# Mutating a nanobody against the toxin RelE

The target is the addiction module toxin RelE from the PVC group.

Target sequence: MFAKRAEREFDRLARSDRSLGKRLATAIERIAADPDSGELLTGDFKGYRKRRVGDYRIIYRVEHARLIIYIIAVDHRSDVYR

Starting nanobody, numbered sequentially rather than by an antibody scheme: QVQLVESGGGLVQPGGSLRLSCAASGFTSSAFSMGWFRQDPGKEREFVAALNLYDGSTAYADSVKGRFTISRDNAKNTLYLQMNNPKPEDTAVYYCARGIALKGLTRPYLYFYWGQGTQVTVSS

This is the structural model for those sequences.
Amino acid sequence: MFAKRAEREFDRLARSDRSLGKRLATAIERIAADPDSGELLTGDFKGYRKRRVGDYRIIYRVEHARLIIYIIAVDHRSDVYR
Amino acid sequence: QVQLVESGGGLVQPGGSLRLSCAASGFTSSAFSMGWFRQDPGKEREFVAALNLYDGSTAYADSVKGRFTISRDNAKNTLYLQMNNPKPEDTAVYYCARGIALKGLTRPYLYFYWGQGTQVTVSS
Repeated sequence: MFAKRAEREFDRLARSDRSLGKRLATAIERIAADPDSGELLTGDFKGYRKRRVGDYRIIYRVEHARLIIYIIAVDHRSDVYR
Repeated sequence: QVQLVESGGGLVQPGGSLRLSCAASGFTSSAFSMGWFRQDPGKEREFVAALNLYDGSTAYADSVKGRFTISRDNAKNTLYLQMNNPKPEDTAVYYCARGIALKGLTRPYLYFYWGQGTQVTVSS
């Protein structure tokens, strides 16, 4: 499942860069196959995970009781000029 | 490894029926959509029908509503397009596709996995 912000960002990226869209979709398929493989976040984001895709990252959490993966964000890692 | 393989294409007479199949392998999530697109030579791919694998919702192009039905068999991991009452303008190469289940299931840029296509010819 996608948070509304993550959905808008994925749609924007996939529309403008089909290759990046495919890499992001492939990463989401891999998260679905192995949800615990992403890097755990700490501090205020404890319980969230990330997976890197080039200059982007997918932030997500897993609700194991319902077997649901929530895609919270698709963010550019730190390049404000892009 | 991710694969989509279409089958069931061929020659059909107007008013007849044909069922296309798409065998999907290497996919593990229901967070995606699958669909059928078609293409005439020299034209861009045209949306035909799509199915949201998570909630079961469907979308159809206006030109095929009431005539074509999309469905799936989860046990066989297979997507179907039942083509009833085909018309000569339905002649095209039909492609199975898999993409992210966002709003707007009809957008080709949201589909990242495509089959090789199967020819459907409706005689006139």

Every structure and outcome described here comes from computation, not from measured binding.

1. The first variant was F27N/S29Y/K103R/G104S. In the binder's CDR1, F27 and S29 only grazed the target near E29. In CDR3, K103 made a backbone hydrogen bond to target E7, while G104 had no steady partner. Predicted binding improved, making this the running best. Y29 settled against target A32, P35, L67, I68 and I69, N27 hydrogen-bonded to the backbone of target A32, and R103 added a salt bridge to target E7. Covering a hydrophobic patch with an aromatic ring probably helped, although the mutations were not separated.

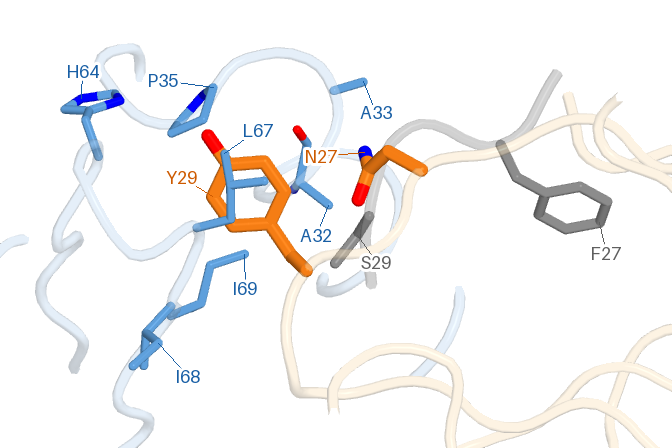
S29Y and F27N near target A32, P35 and L67–I69, with old side chains gray, new ones orange and target residues blue. Here and below, any dashes link polar atoms that lie close in one sampled model; some don't hold up in repeat predictions, and the text doesn't count them.

2. Next came A31L/I100L/L102F. Binder A31 lay loosely beside target M1, F2 and I28; I100 packed against target F2, F10, A25 and I28; and L102 met target F2, E7, F10 and D11. Predicted binding was reduced, so the running best stood. L31 reached target I28 and A32, and L100 kept the same partners, but F102 touched only target M1 and F2. Its retreat from the helix, along with binder N27 and Y29 no longer packing against target A32, may explain the loss.

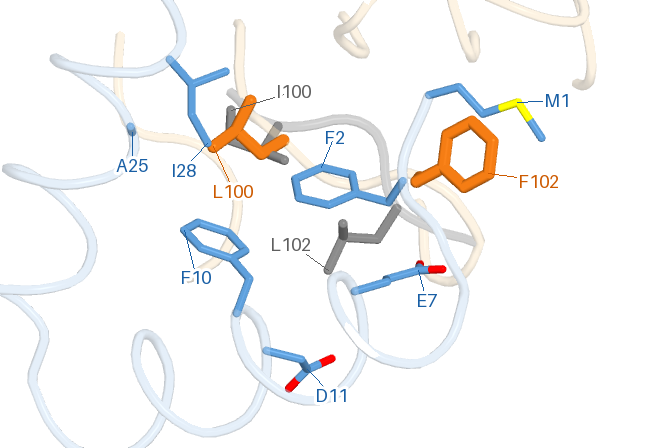
I100L and L102F beside target F2, E7, F10 and I28.

3. L102A/Y109F/L110V altered CDR3 alone. Binder L102 covered target F2 and F10, Y109 hydrogen-bonded to target D11 and R15, and L110 brushed target F10 and D11. Predicted binding was sharply reduced, and no reliable complex emerged. Trimming two leucines and removing the tyrosine hydroxyl plausibly cost both packing and polar contacts.

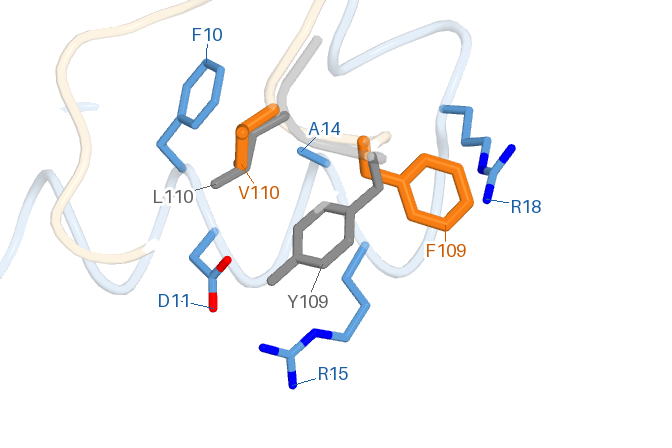
Y109F and L110V overlaid near target F10, D11 and R15.

4. N27F/Y29S/Y54N/I100L restored two starting residues. Binder N27 and Y29 had held the patch around target A32, Y54 in CDR2 leaned on target I68, and I100 sat against target F2 and F10. The result was reduced predicted binding. F27, S29 and N54 made only glancing contacts, binder S30 lost its hydrogen bonds to target M1 and L67, and L100 matched the isoleucine's contacts. This suggests that the new CDR1 contacts contributed to the first gain.

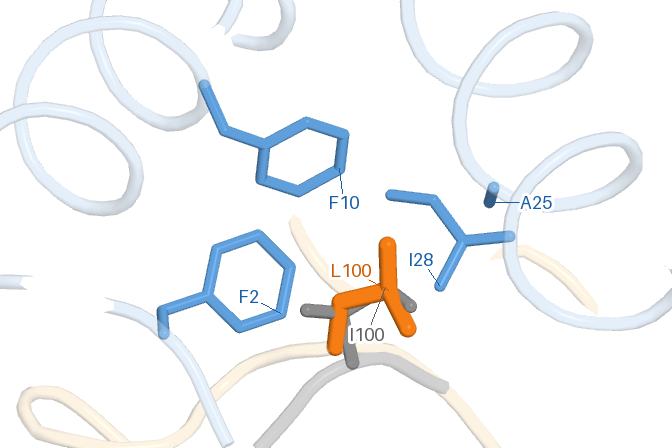
I100L among target F2, F10, A25 and I28.

5. S30N/Y54F/R98P/L102I touched all three binder loops. S30 hydrogen-bonded to the backbones of target M1 and L67, Y54 met target I68, R98 formed a salt bridge with target E29, and L102 contacted target F2 and F10. Predicted binding was greatly reduced, with the placement left uncertain. Proline removes the salt bridge and restricts the backbone at the base of CDR3, making it a likely contributor.

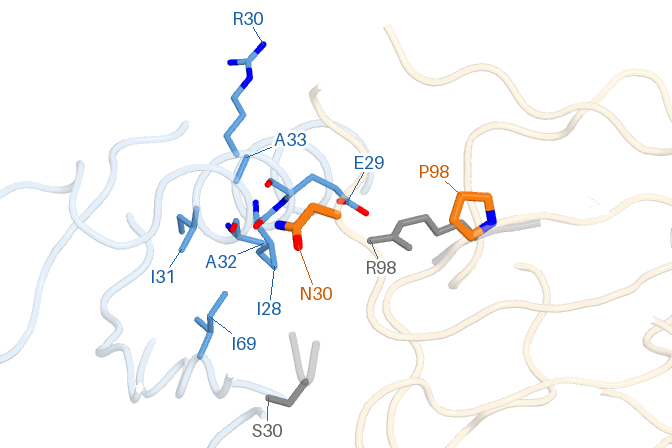
S30N and R98P overlaid near target E29, A32 and I69.

6. In Y29S/I100L/R103L, the binder residues replaced were the tyrosine on target L67–I69, the isoleucine on target F2 and F10, and the arginine paired with target E7. A large reduction in predicted binding followed, without a trustworthy structure. Since L100 had preserved its contacts before, losing the ring and the charge is the likelier cause.

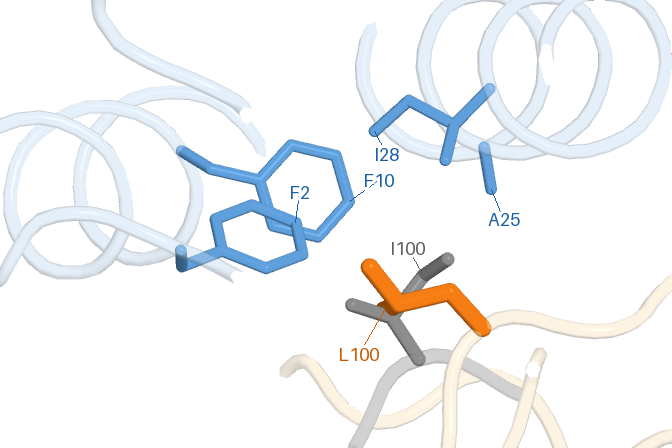
I100L with target F2, F10, A25 and I28.

7. The next variant was S30E/F32L/L102F/R103T. Binder S30 bonded to the target backbone, F32 rested on target I28, E29 and A32, and L102 and R103 both engaged target E7. Predicted binding was much reduced, and the nanobody could not be placed with confidence. Threonine cannot form the salt bridge, and glutamate may fit poorly beside target M1 and I68.

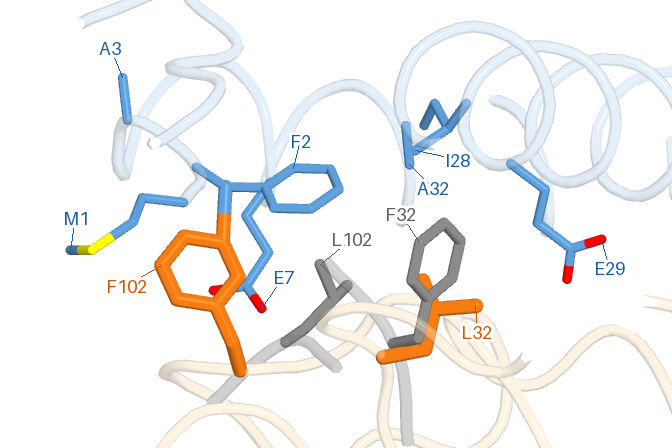
L102F and F32L near target F2, E7, I28 and E29.

8. A31L/Y54F/I100L made three binder positions bulkier, less polar or differently branched. A31 scarcely reached the target, Y54 touched target I68, and I100 lay among target F2, F10, A25 and I28. Predicted binding was improved, and this became the running best. L31 now packed against target F2, I28, A32, I69 and I71, F54 moved to target M1, and L100 kept its partners. Filling that hydrophobic pocket probably outweighed the loss of binder S30's hydrogen bonds. A31L and I100L had also appeared in variant 2, where L31 reached less of the pocket, so the accompanying mutation seems to matter.

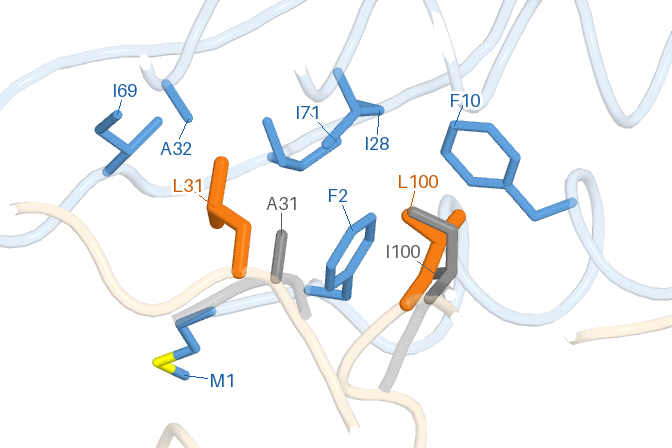
I100L and A31L among target F2, F10, I28, I69 and I71.

9. F32Y/L53W/L102F/P108E followed. Binder F32 packed against target I28, E29 and A32, L102 now touched only target F2 and E7, and neither L53 nor P108 had a steady partner. With predicted binding improved, all four mutations entered the running best. F102 reached target F10 as well as F2 and E7, unlike in variant 2. Binder N27 gained a hydrogen bond to target E29, T28 met target L67, and A101 met target F2. Better aromatic packing may have helped. Y32 only skimmed the target and W53 and E108 stayed clear of it, so contacts do not reveal their roles.

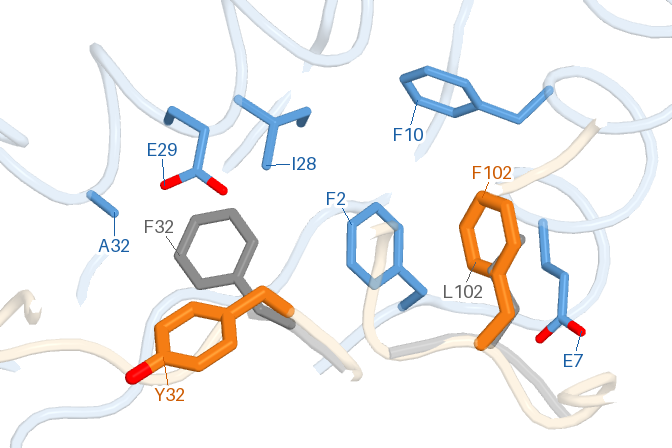
L102F and F32Y beside target F2, E7, F10 and E29.

10. In Y32L/R98I/R103T/F112Y, binder Y32 had little contact to give up, R98 and R103 paired with target E29 and E7, and F112 lay on target A14, G21, K22 and A25. Predicted binding was strongly reduced, and no dependable arrangement was found. Removing both salt bridges could account for this, leaving the effect of Y112 unknown.

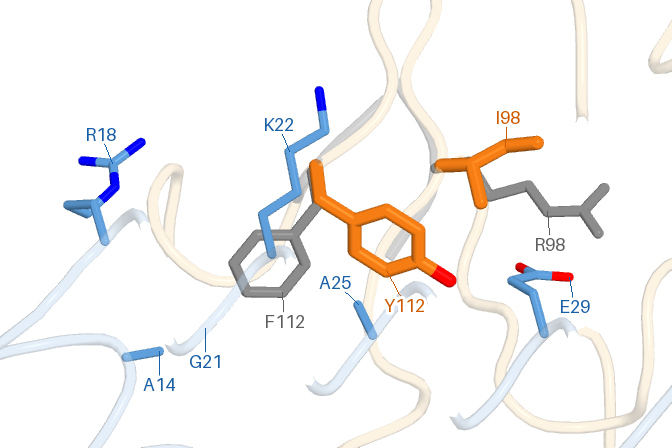
F112Y and R98I overlaid near target A14, G21, A25 and E29.

11. Y29E/L31Y/F102I/F112K replaced four binder packing residues. Y29 covered the patch around target L67 and by now hydrogen-bonded to target H64, L31 filled the neighboring pocket, F102 met target F2 and F10, and F112 covered target G21. The variant showed far lower predicted binding and no settled position. Charged side chains probably suit these largely nonpolar surfaces poorly.

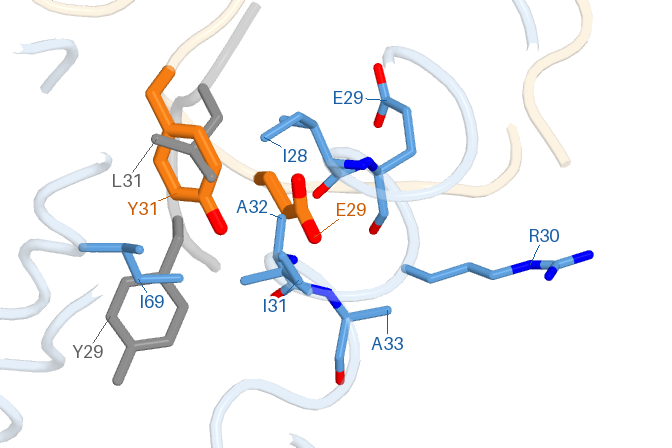
L31Y and Y29E overlaid near target I28, A32 and I69.

12. T28I/Y29K/L31V was confined to CDR1, where T28 touched target L67, Y29 spanned target P35 to I69, and L31 reached target I69 and I71. Predicted binding was heavily reduced. Binder I28 had no steady contact, K29 only brushed target A32 and A33, and V31 retained just target A32. The loop evidently lost its hold on the target's strands, perhaps because valine is too short and lysine lacks a broad ring.

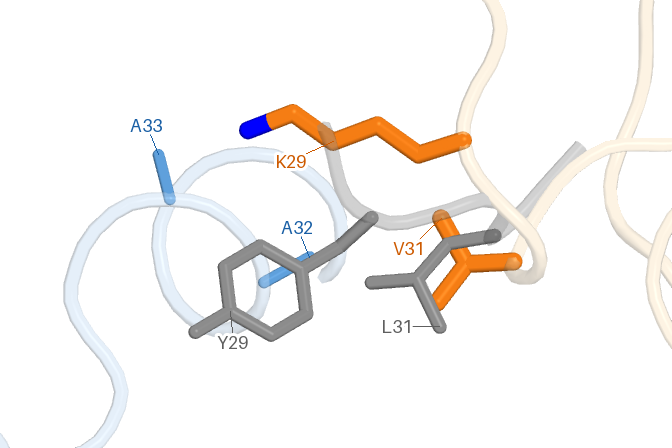
Y29K and L31V beside target A32 and A33.

13. Y29S/L31G/F102L/Y109N shrank four binder side chains. Y29 and L31 both contacted target A32 and I69, F102 rested on target F2, E7 and F10, and Y109 lay along target D11, R15 and R18. Predicted binding was reduced by a wide margin. S29 and G31 made no steady contact, L102 kept the same partners, and N109 lost target D11 while retaining R15 and R18. New hydrogen bonds from binder Y111 to target R18 and Y113 to target E29 apparently could not replace the CDR1 packing.

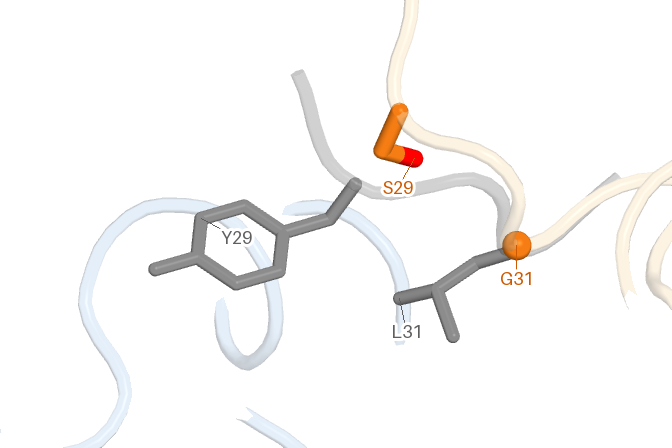
Y29S and L31G, with no target residue close enough to be drawn.

14. Next was L31F/R103G/E108P/Y109N. Binder L31 occupied the pocket at target I28 and I71, R103 engaged target F2, K4 and E7, E108 had no partner, and Y109 hydrogen-bonded to target D11. The reduction in predicted binding was large, and the complex was poorly defined. Phenylalanine may crowd the pocket, but the loss of the R103 and Y109 side chains could also explain it.

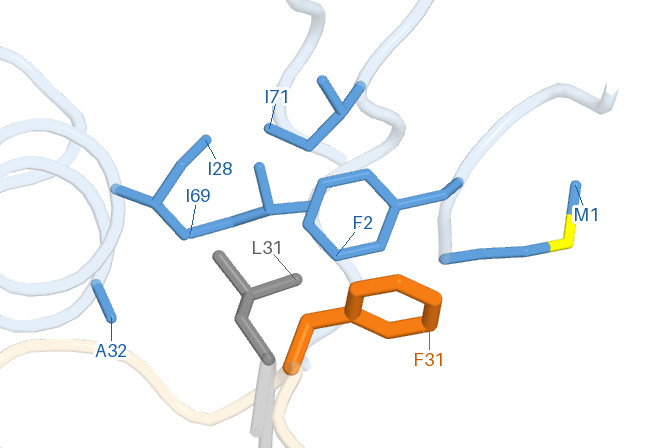
L31F overlaid near target F2, I28, I69 and I71.

15. Y29R/F112I/Y113A removed three binder rings. Y29 sat on the target's strands, F112 lay over target G21 and A25, and Y113 hydrogen-bonded to target T26 while touching target E29. Predicted binding was severely reduced, with no convincing placement. The replacements probably could not reproduce the broad, flat contacts of aromatic side chains.

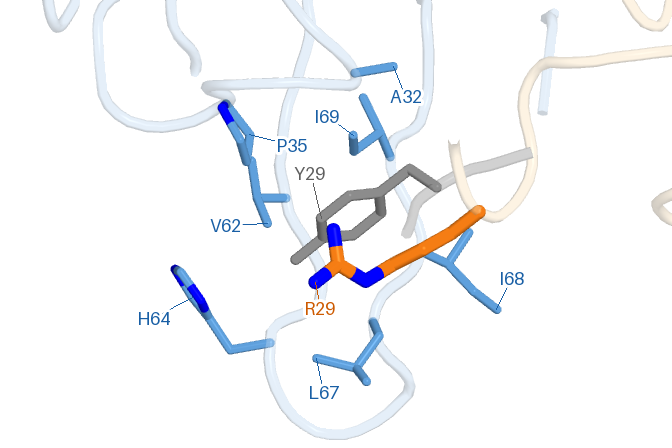
Y29R beside target P35, V62, H64 and L67–I69.

16. Y29H/R98Y/R103K/Y109Q exchanged the binder tyrosines bonded to target H64 and D11 and the arginines paired with target E29 and E7. Predicted binding was again much reduced, and the structure was uncertain. Tyrosine cannot supply R98's charge, and histidine offers less hydrophobic surface than Y29. Lysine keeps a positive charge, but had formed no salt bridge at 103 in the starting design.

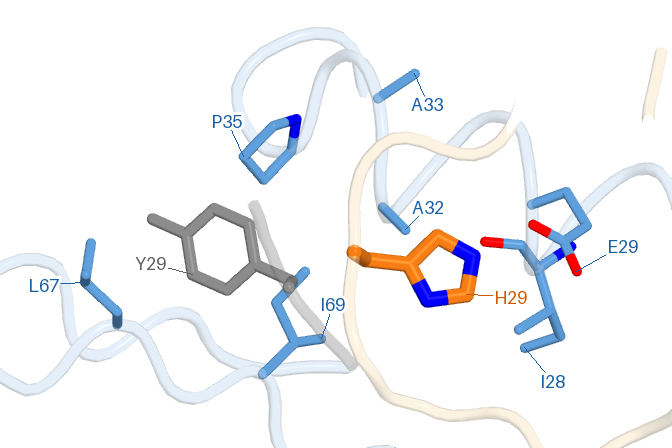
Y29H overlaid near target A32, P35, L67 and I69.

17. N27F/L100I/F102L/R103A combined three reversions with an alanine. Binder N27 hydrogen-bonded to target E29, L100 and F102 shared target F2 and F10, and R103 paired with target E7. This greatly reduced predicted binding. F27 lost contact, I100 no longer reached target I28, and A103 kept only the backbone hydrogen bond to target E7. Since L102 still packed well, the missing polar contacts at 27 and 103 are plausible causes.

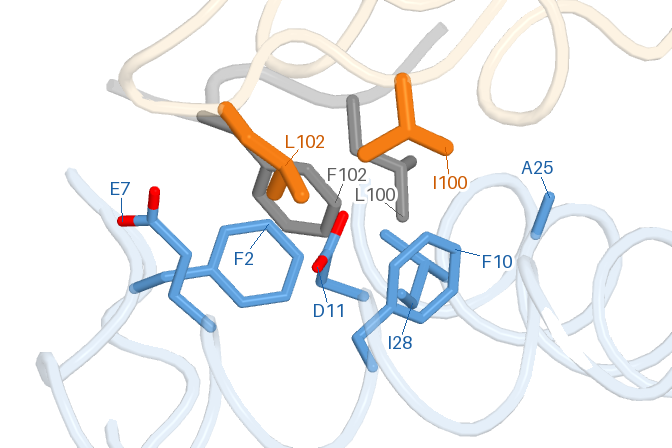
L100I and F102L among target F2, E7, F10 and I28.

18. Y32H/R98V/R103H/F112Q changed binder Y32, which skimmed target E29, both salt-bridging arginines, and the phenylalanine over target G21. Predicted binding was far lower, and no reliable complex was modelled. Histidine is shorter than arginine and mostly neutral, so both charge pairs were probably lost.

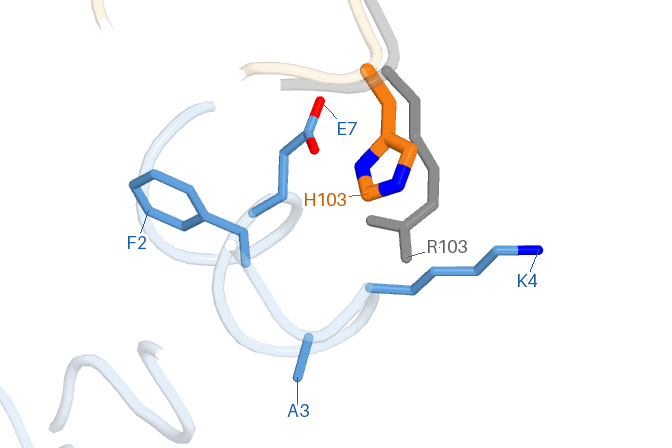
R103H beside target F2, A3, K4 and E7.

19. N27I/Y29V/L31A/R103V put aliphatic residues in place of binder N27, Y29 and L31, which surrounded target A32, and R103, which engaged target E7. Predicted binding was markedly reduced, leaving the placement unresolved. Hydrophobic character alone was apparently insufficient without the reach and hydrogen bonding of the old side chains.

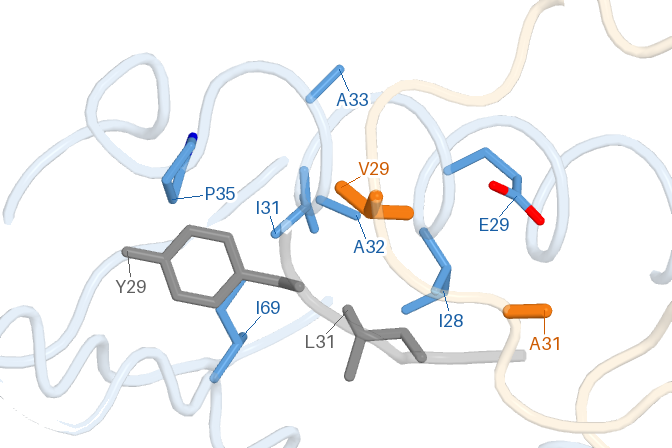
Y29V and L31A overlaid near target I28, A32, P35 and I69.

The overall best was variant 9, which accumulated the mutations of variants 1, 8 and 9. Its modelled interface was confident, and its predicted binding was greatly improved over the start.

Final sequence: QVQLVESGGGLVQPGGSLRLSCAASGNTYSLYSMGWFRQDPGKEREFVAALNWFDGSTAYADSVKGRFTISRDNAKNTLYLQMNNPKPEDTAVYYCARGLAFRSLTREYLYFYWGQGTQVTVSS

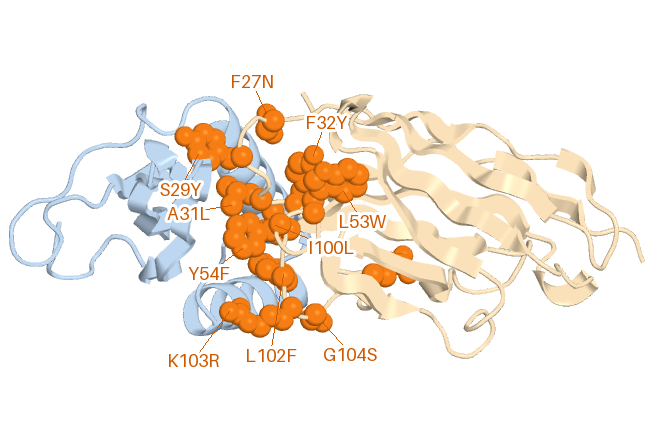
The final complex, with the target pale blue, the binder pale orange and side chains that differ from the start as orange spheres.

Because mutations always came in groups, the preferences of single positions remain inferences. The predictions favor a CDR1 that covers the target's hydrophobic strands, with tyrosine at binder 29 on target P35, V62 and L67–I69, and leucine at 31 reaching target I28, I69 and I71. In CDR3, they favor hydrophobic side chains at binder 100 and 102 around target F2 and F10, with leucine and phenylalanine working in the final combination, and phenylalanine at 112 over target G21 and A25.

Around this core, the predictions favor arginines at binder 98 and 103 for target E29 and E7, asparagine at 27 for target E29, and tyrosines at 109 and 113 for target D11 and T26. They argue against small or charged residues at binder 29 and 112, shrinking or enlarging the leucine at 31, and giving up either salt bridge.